Q: The target is a MutR-family positive transcriptional regulator from Streptococcus: MLLNGFLASIECEEFTNAYYFKGVIKEHFYKENETYFRIVYLWAEGLLDSKQGRVKEGQKKMEDAVRIFEMLGCNKSAEYYRKTTDA

The starting design is a 91-residue minibinder: GRSVLAANLTPDGRLYVLYQDRDDGSLEAVEYGGLEEVYPELYRRLREKLEAFREEHGLTDDDAPLKSQSDPELRDLMREVVRAAEEAAAR

Predicted starting complex, target first:
């Protein structure tokens, strides 16, 4: 649920909250070590960067996350995040 | 250093490995080619185990690559395959 809070804060442009969630996620990084969430976290970092004006860096992270899903064969996830990146 | 988080062996014999940097958590995906040509027995073992795992658990495309990492036998074989691929690429 921490990741959902991070994403929601970014989407609402509540950046103080977004950075709070980011800090908490980093502290718990190795406790909830699911590969899926780590890839989505990379995508979310990209979204945050983009909304903070670092558009090229943000797009690269989002595209990297989508490519990682594709390379792993997670095609439904790759399709979802590609569409969300383009939106 | 870096850790292997996941790997996928495509039907056409390409191996994709997802690494995570242990210091900053960054992710990097690397493609290794030529596994079937250089290590044909290891390739066949991995392919057979992955196919059996998918069939046994009724897994779809999205589920199998990530869920196979929690199976100790598959994880160990995948690590062996990754080490072999890394060694071959360094030559």
């Amino acid at each position: 649920m921490l990741l959902n809070g991070f994403l929601a804060s970014i989407e609402c442009e509540e950046f103080t909250n977004a950075y709070y969630f980011k800090g908490v996620i980093k502290e718990h990084f190795y406790k909830e070590n699911e590969t899926y969430f780590r890839i989505v976290y990379l995508w979310a970092e990209g979204l945050l960067d983009s909304k903070q004006g670092r558009v090229k860096e943000g797009q690269k992270k989002m595209e990297d996350a989508v490519r990682i899903f594709e390379m792993l064969g997670c095609n439904k996830s790759a399709e979802y995040y590609r569409k969300t990146t383009d939106a | 250093g870096r850790s292997v988080l996941a790997a996928n062996l495509t039907p056409d014999g390409r191996l994709y490995v997802l690494y995570q940097d242990r210091d900053d958590g960054s992710l990097e995906a690397v493609e290794y080619g030529g596994l079937e040509e250089v290590y044909p027995e290891l390739y066949r073992r991995l392919r057979e185990k992955l196919e059996a795992f998918r069939e046994e658990h009724g897994l779809t495309d999205d589920d199998a690559p990530l869920k196979s990492q929690s199976d100790p036998e598959l994880r160990d074989l995948m690590r062996e395959v990754v080490r072999a691929a890394e060694e071959a690429a360094a030559r």

Where do they meet?

A: The binder's three strands lie across target helices, covering a hydrophobic patch around Ile39, Ile68, Met71 and Leu72. The target's Phe29, Tyr30 and Arg38 line one edge, and its stretch from Gly73 to Ser77 lines another. Every structure and binding outcome here is a computed prediction, not a measurement.

Q: The first round is Gly25→Asp/Asp61→Ala. Gly25 grazes target Phe29, and Asp61 brushes target Gly73 and Asn75. What happens?

A: The modelled interaction gets stronger, and this becomes the parent, the design that further replacements build on. Asp25 forms a salt bridge with target Lys26, a hydrogen bond to Tyr30 and a backbone hydrogen bond to Arg38. These polar links probably matter more than Ala61, which only skims target Gly73, but neither replacement is tested alone.

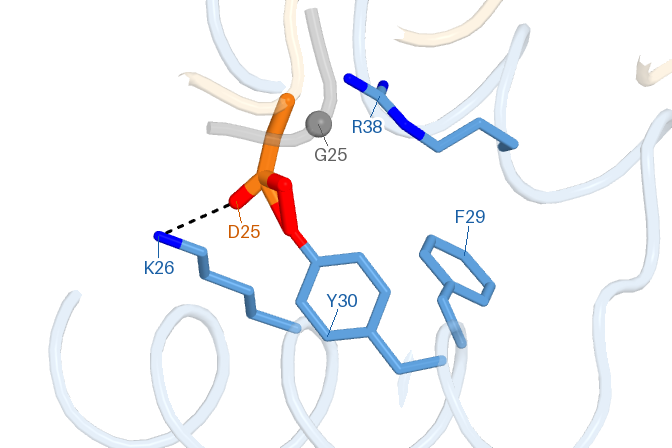
Gly25→Asp is shown with the old residue gray, the new one orange, and target Lys26, Phe29, Tyr30 and Arg38 blue. The close-ups each come from a single predicted structure, whose polar contacts are dashed; a bond that most other predictions lack is treated as absent in the text.

Q: What about Ser3→Arg/Asn8→Arg? Ser3 has no lasting contact, while Asn8 hydrogen-bonds to the target's Met71 backbone and rests on Leu72.

A: The modelled interface is essentially unchanged, so the parent stays. Arg8 keeps those contacts and adds target Gly73, while Arg3 hardly reaches Phe29 and Asn33. Contacts lost by binder Leu18, Gln20 and Asp62 may offset any gain.

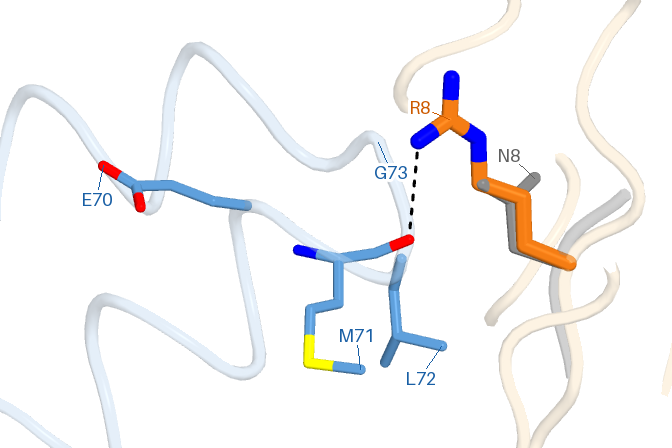
Asn8→Arg appears beside target Glu70, Met71, Leu72 and Gly73.

Q: And Asn8→Phe/Asp25→Gln/Ala61→Glu? Asn8 holds the target's Met71 backbone, Asp25 pairs with its Lys26, and Ala61 skims its Gly73.

A: The modelled interaction gets much weaker, and the binder has no reliable placement. Losing the salt bridge and the Asn8 hydrogen bond could both contribute.

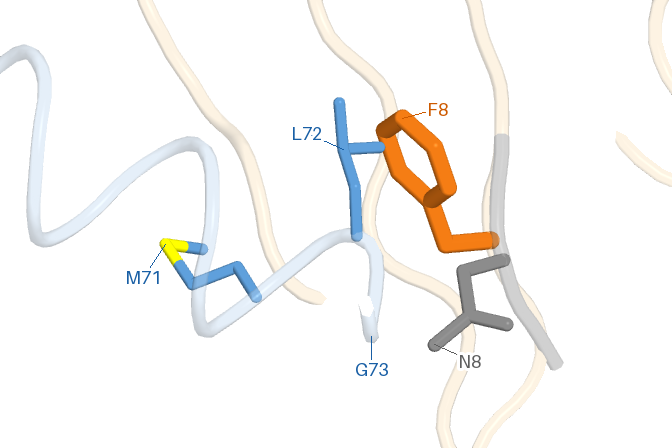
Asn8→Phe is laid onto the parent's pose near target Met71, Leu72 and Gly73.

Q: Next is Ala6→Ser/Asn8→Ala/Asp25→Leu. Ala6 and Asn8 touch target Leu72, and Asp25 links to target Lys26, Tyr30 and Arg38.

A: The modelled interface deteriorates sharply, leaving the docking uncertain. Ala8 and Leu25 cannot make side-chain hydrogen bonds, and Ser6 would bring a hydroxyl to a hydrophobic spot. Any of these may be responsible.

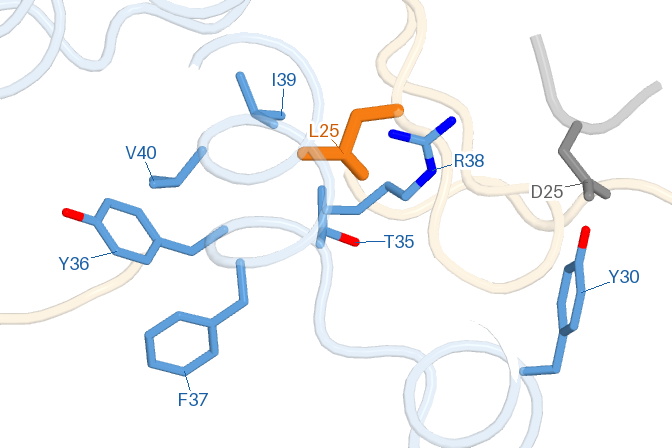
Asp25→Leu is overlaid on the parent's pose, with target residues including Tyr30 and Arg38.

Q: How does Asp62→His/Asp63→Asn/Leu66→Val fare? Asp62, in a loop, hydrogen-bonds to the target backbone at Asn75 and Lys76. Asp63 has no stable partner, and Leu66, in a helix, lies against target Thr35, Tyr36 and Cys74.

A: It gives a weaker modelled interaction. His62 still touches target Cys74 and Lys76 but loses the hydrogen bonds, and Val66 scarcely reaches Thr35 and Tyr36. A carboxylate probably suits those backbone NH groups better, and valine seems too short.

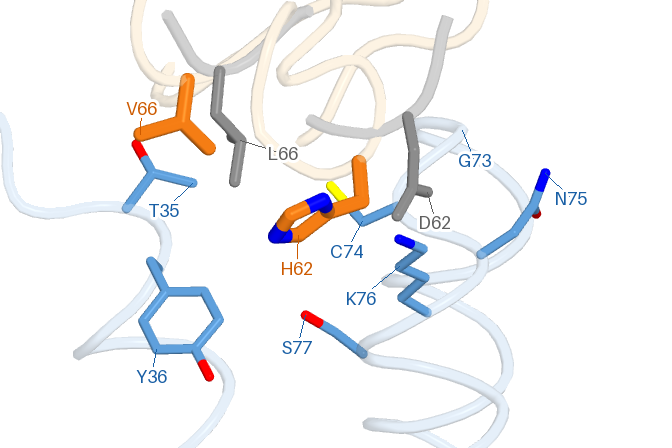
Asp62→His/Leu66→Val is drawn with target Thr35, Tyr36 and Gly73 through Ser77.

Q: Consider Leu5→Val/Tyr16→Glu/Val30→Ile. Leu5 meets target Arg38 and bonds through its backbone to Thr35. Tyr16 covers target Met71, which binder Val30 grazes.

A: A large deterioration of the modelled interface follows, with no dependable pose. One plausible cause is swapping an aromatic ring for a charge beside the target's nonpolar Met71.

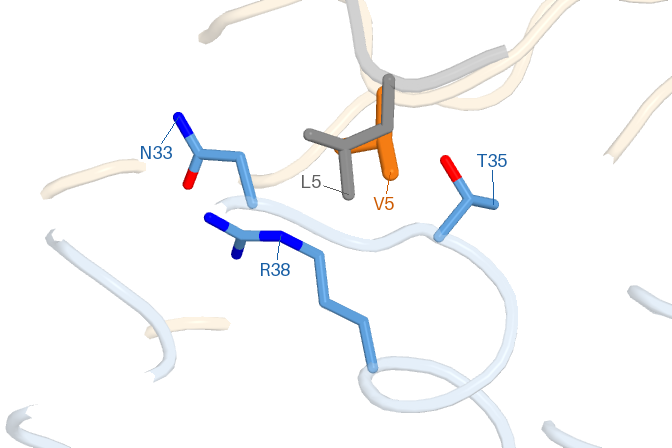
Leu5→Val is shown near target Asn33, Thr35 and Arg38.

Q: What of Ala7→Val/Leu35→Ser/Asp63→Glu? Ala7 brushes target Leu72, while binder Leu35 and Asp63 make no persistent contact.

A: The modelled interface improves, making this the parent. Val7 still only brushes Leu72, and the other two remain unengaged. Elsewhere, binder Leu27 gains target Ile39 and Asp62 gains hydrogen bonds to target Ser77, although Asp25 loses its salt bridge. The new residues' own contacts don't explain the gain.

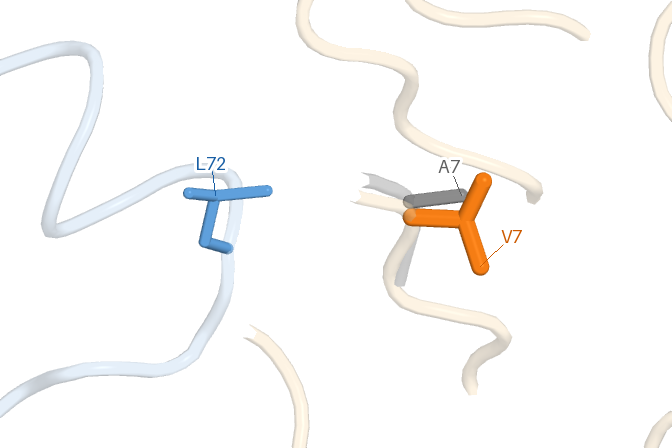
Ala7→Val sits beside target Leu72.

Q: Then Leu27→Ala/Ala29→Met, on the third strand? Leu27 nestles among target Arg38, Ile39, Leu42 and Ile68, and Ala29 touches target Met71.

A: The modelled interaction gets weaker. Met29 spreads over target Ile68, Met71 and Leu72, but Ala27 retains only Arg38. The lost leucine packing likely outweighs whatever methionine adds.

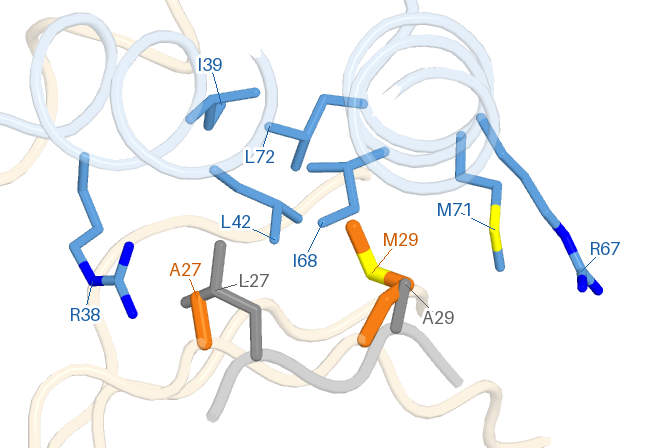
Leu27→Ala/Ala29→Met appears with target residues including Arg38, Leu42, Ile68 and Met71.

Q: And Asn8→Asp/Leu27→Met? Asn8 bonds to the target's Met71 backbone, and Leu27 lies by its Leu42 and Ile68.

A: Here the modelled interface deteriorates greatly, and no trustworthy arrangement emerges. Aspartate cannot donate a side-chain hydrogen bond to a backbone carbonyl, and flexible methionine may fit less snugly than leucine.

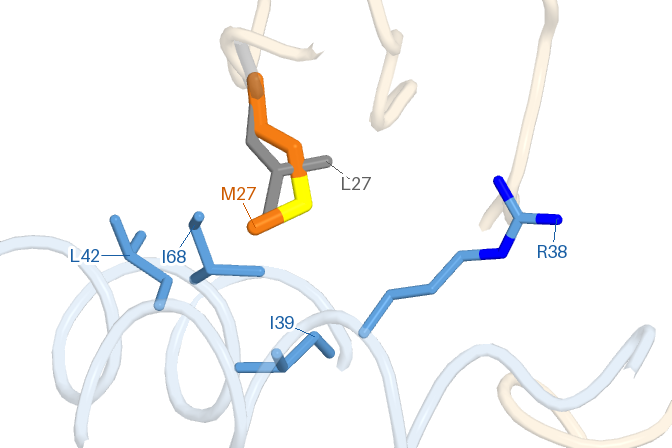
Leu27→Met is drawn among target Arg38, Ile39, Leu42 and Ile68.

Q: What comes of Glu31→Phe/Ala61→Thr/Asp62→Tyr? The first two lightly touch target Met71 and Gly73, respectively, while Asp62 bonds to the target backbone from Asn75 to Ser77.

A: The modelled interaction is far weaker, with the binder's position unresolved. Tyrosine probably cannot reproduce the compact carboxylate's hydrogen bonds, though the other replacements may contribute.

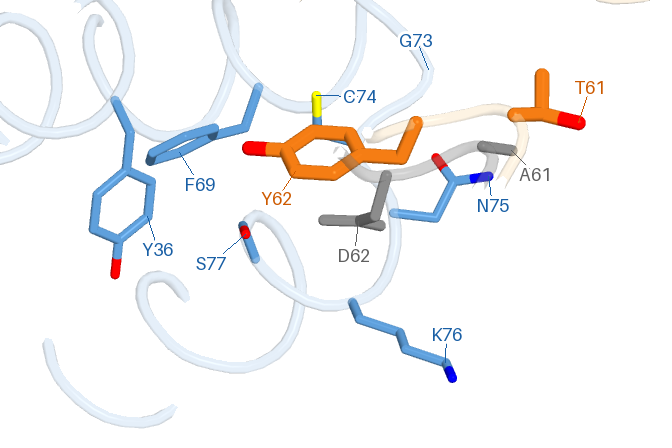
Ala61→Thr/Asp62→Tyr is placed on the parent's pose beside target Gly73 through Ser77.

Q: Take Ala6→Met/Leu27→Glu/Ala61→Thr. Ala6 rests on target Leu72, Leu27 on the hydrophobic patch, and Ala61 lightly on target Gly73.

A: The modelled interface deteriorates severely and yields no convincing pose. Burying glutamate beside target Leu42 and Ile68 is likely costly despite nearby Arg38, and Met6 may crowd Leu72.

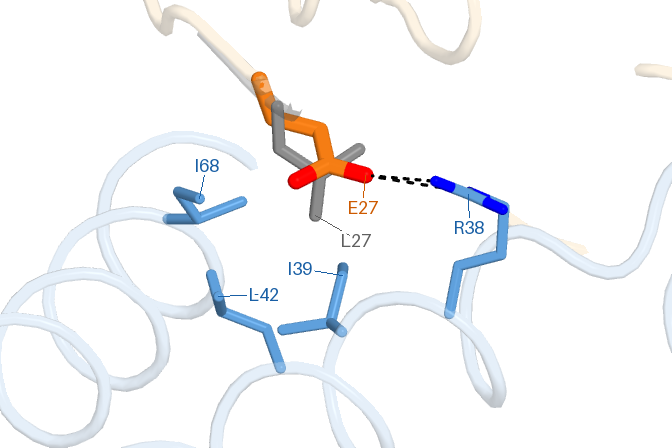
Leu27→Glu is shown against target Arg38, Ile39, Leu42 and Ile68.

Q: How about Leu5→Ser/Ala6→Ile/Asp62→Leu? These residues contact the target at Thr35, Leu72 and Cys74 through Ser77, respectively.

A: A much weaker modelled interaction results, without a settled placement. Leucine's side chain cannot accept the hydrogen bonds Asp62 makes, and isoleucine may be too bulky at position 6.

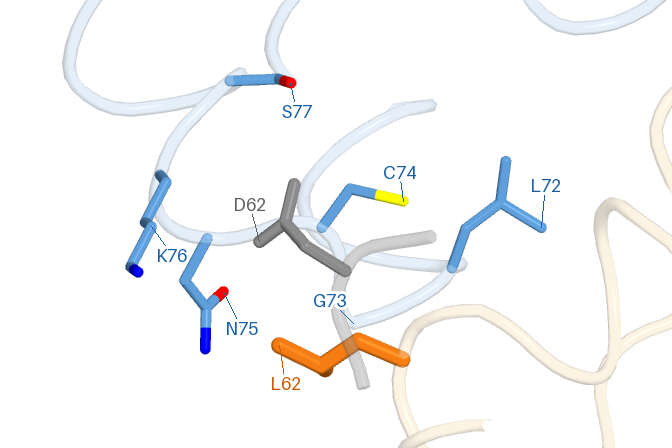
Asp62→Leu appears alongside target Leu72 through Ser77.

Q: Next comes Ser3→Arg/Asn8→Arg/Ala29→Leu. Ser3 has no steady partner, Asn8 touches target Met71 and Leu72, and Ala29 also meets Met71.

A: The modelled interaction gets stronger, and this becomes the parent. Arg3 hydrogen-bonds to the target's Phe29 backbone and leans on Tyr30. Arg8 preserves the Met71 backbone bond and adds target Gly73, while Leu29 spans target Ile68 and Met71. The arginines alone make little difference on an earlier parent, which points to Leu29's added packing, possibly in cooperation with them.

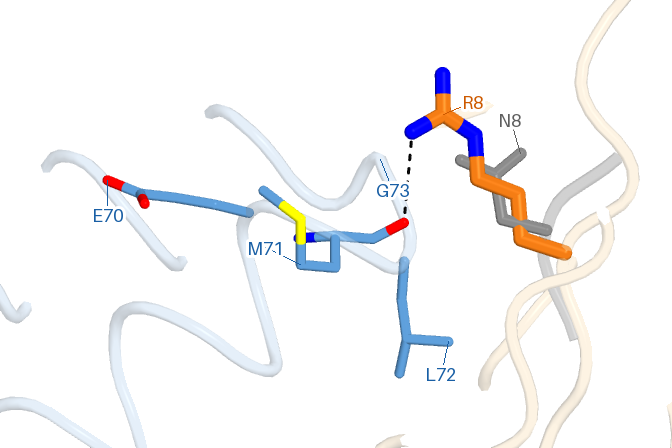
Asn8→Arg is pictured with target Glu70 through Gly73.

Q: And Leu5→Ala/Leu27→Tyr/Leu66→Lys? Leu5 touches target Arg38, Leu27 target Arg38, Leu42 and Ile68, and Leu66 target Thr35, Tyr36 and Cys74.

A: The modelled interface deteriorates steeply, and the bound geometry is unclear. Shrinking one leucine, enlarging another and charging the third could each disturb the packing.

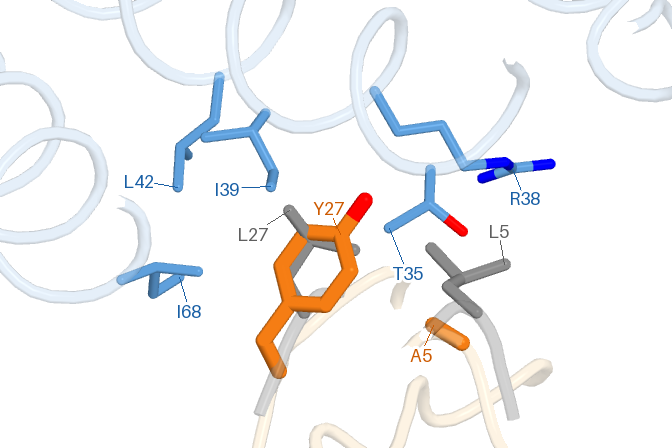
Leu5→Ala/Leu27→Tyr is drawn with target Thr35, Arg38, Ile39, Leu42 and Ile68.

Q: What does Leu5→Gln/Tyr16→Met do? Leu5 contacts target Thr35 and Arg38, and Tyr16 lies over target Met71.

A: It weakens the modelled interaction. Gln5 adds hydrogen bonds to target Asn33 and Thr35, and Met16 still meets Met71. However, binder Arg3 loses its hold on target Phe29 and Tyr30, and Asp25 loses its Tyr30 bond. The new bonds apparently fail to compensate.

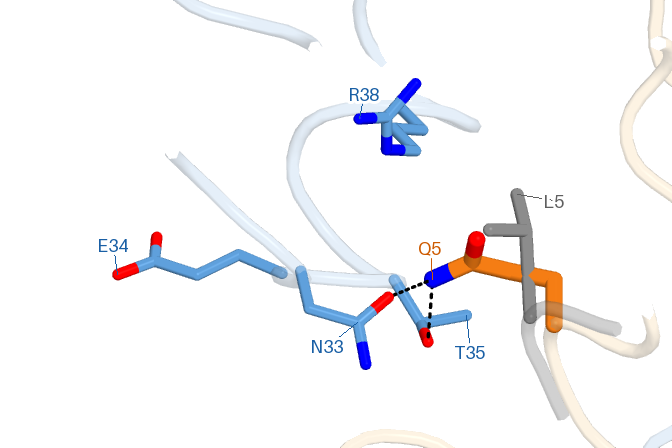
Leu5→Gln is shown beside target Asn33, Glu34, Thr35 and Arg38.

Q: And Leu5→Val/Leu18→Phe/Leu27→Phe? Leu5 meets target Thr35 and Arg38, Leu18 target Ile39, Ile68 and Leu72, and Leu27 target Arg38, Leu42 and Ile68.

A: The modelled interaction gets far weaker. Val5 keeps its contacts and Phe18 adds target Thr35, but Phe27 retains only Leu42. Binder Arg3 and Asp25 lose target Tyr30, and Arg3 approaches the like-charged Arg38. The rings may be too bulky for the binder to seat as before.

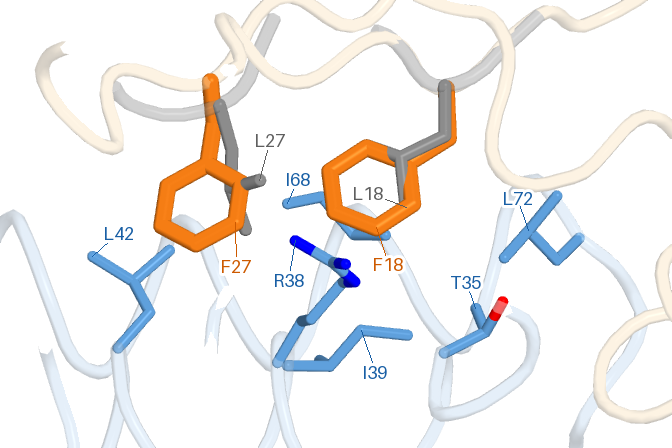
Leu18→Phe/Leu27→Phe appears among target Thr35, Arg38, Ile39, Leu42, Ile68 and Leu72.

Q: Which design comes out best overall?

A: The one combining Gly25→Asp/Asp61→Ala, Ala7→Val/Leu35→Ser/Asp63→Glu and Ser3→Arg/Asn8→Arg/Ala29→Leu. Its modelled interaction is far stronger than the starting design's, and its confidently predicted interface again includes the salt bridge from Asp25 to target Lys26.

Its sequence is: GRRVLAVRLTPDGRLYVLYQDRDDDSLELVEYGGSEEVYPELYRRLREKLEAFREEHGLTADEAPLKSQSDPELRDLMREVVRAAEEAAAR

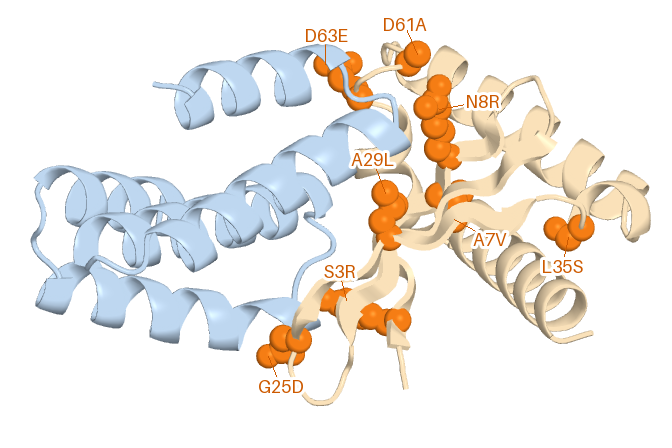
The whole final complex has the target pale blue, the binder pale orange, and side chains that differ from the start as orange spheres.

Q: So what does this target want from a binder?

A: The predictions favor a nonpolar center with moderately sized side chains: binder Leu18, Leu27 and Leu29 around target Ile68, small Ala6 against target Leu72, and Tyr16 over target Met71. Binder Leu66 adds packing at target Thr35, Tyr36 and Cys74.

At the edges, they favor Asp25 facing target Lys26 and Tyr30, Asp62 accepting hydrogen bonds from the backbone near target Lys76, and a donor, Asn or Arg, at position 8 for the target's Met71 carbonyl. Binder Arg3 reaches target Phe29 and Tyr30, and Leu5 holds target Thr35 and Arg38.

They disfavor designs that remove either aspartate, put charges on the hydrophobic patch, or exchange Leu27 for something smaller, more flexible or aromatic. Because every round combines replacements, these single-position preferences remain inferences.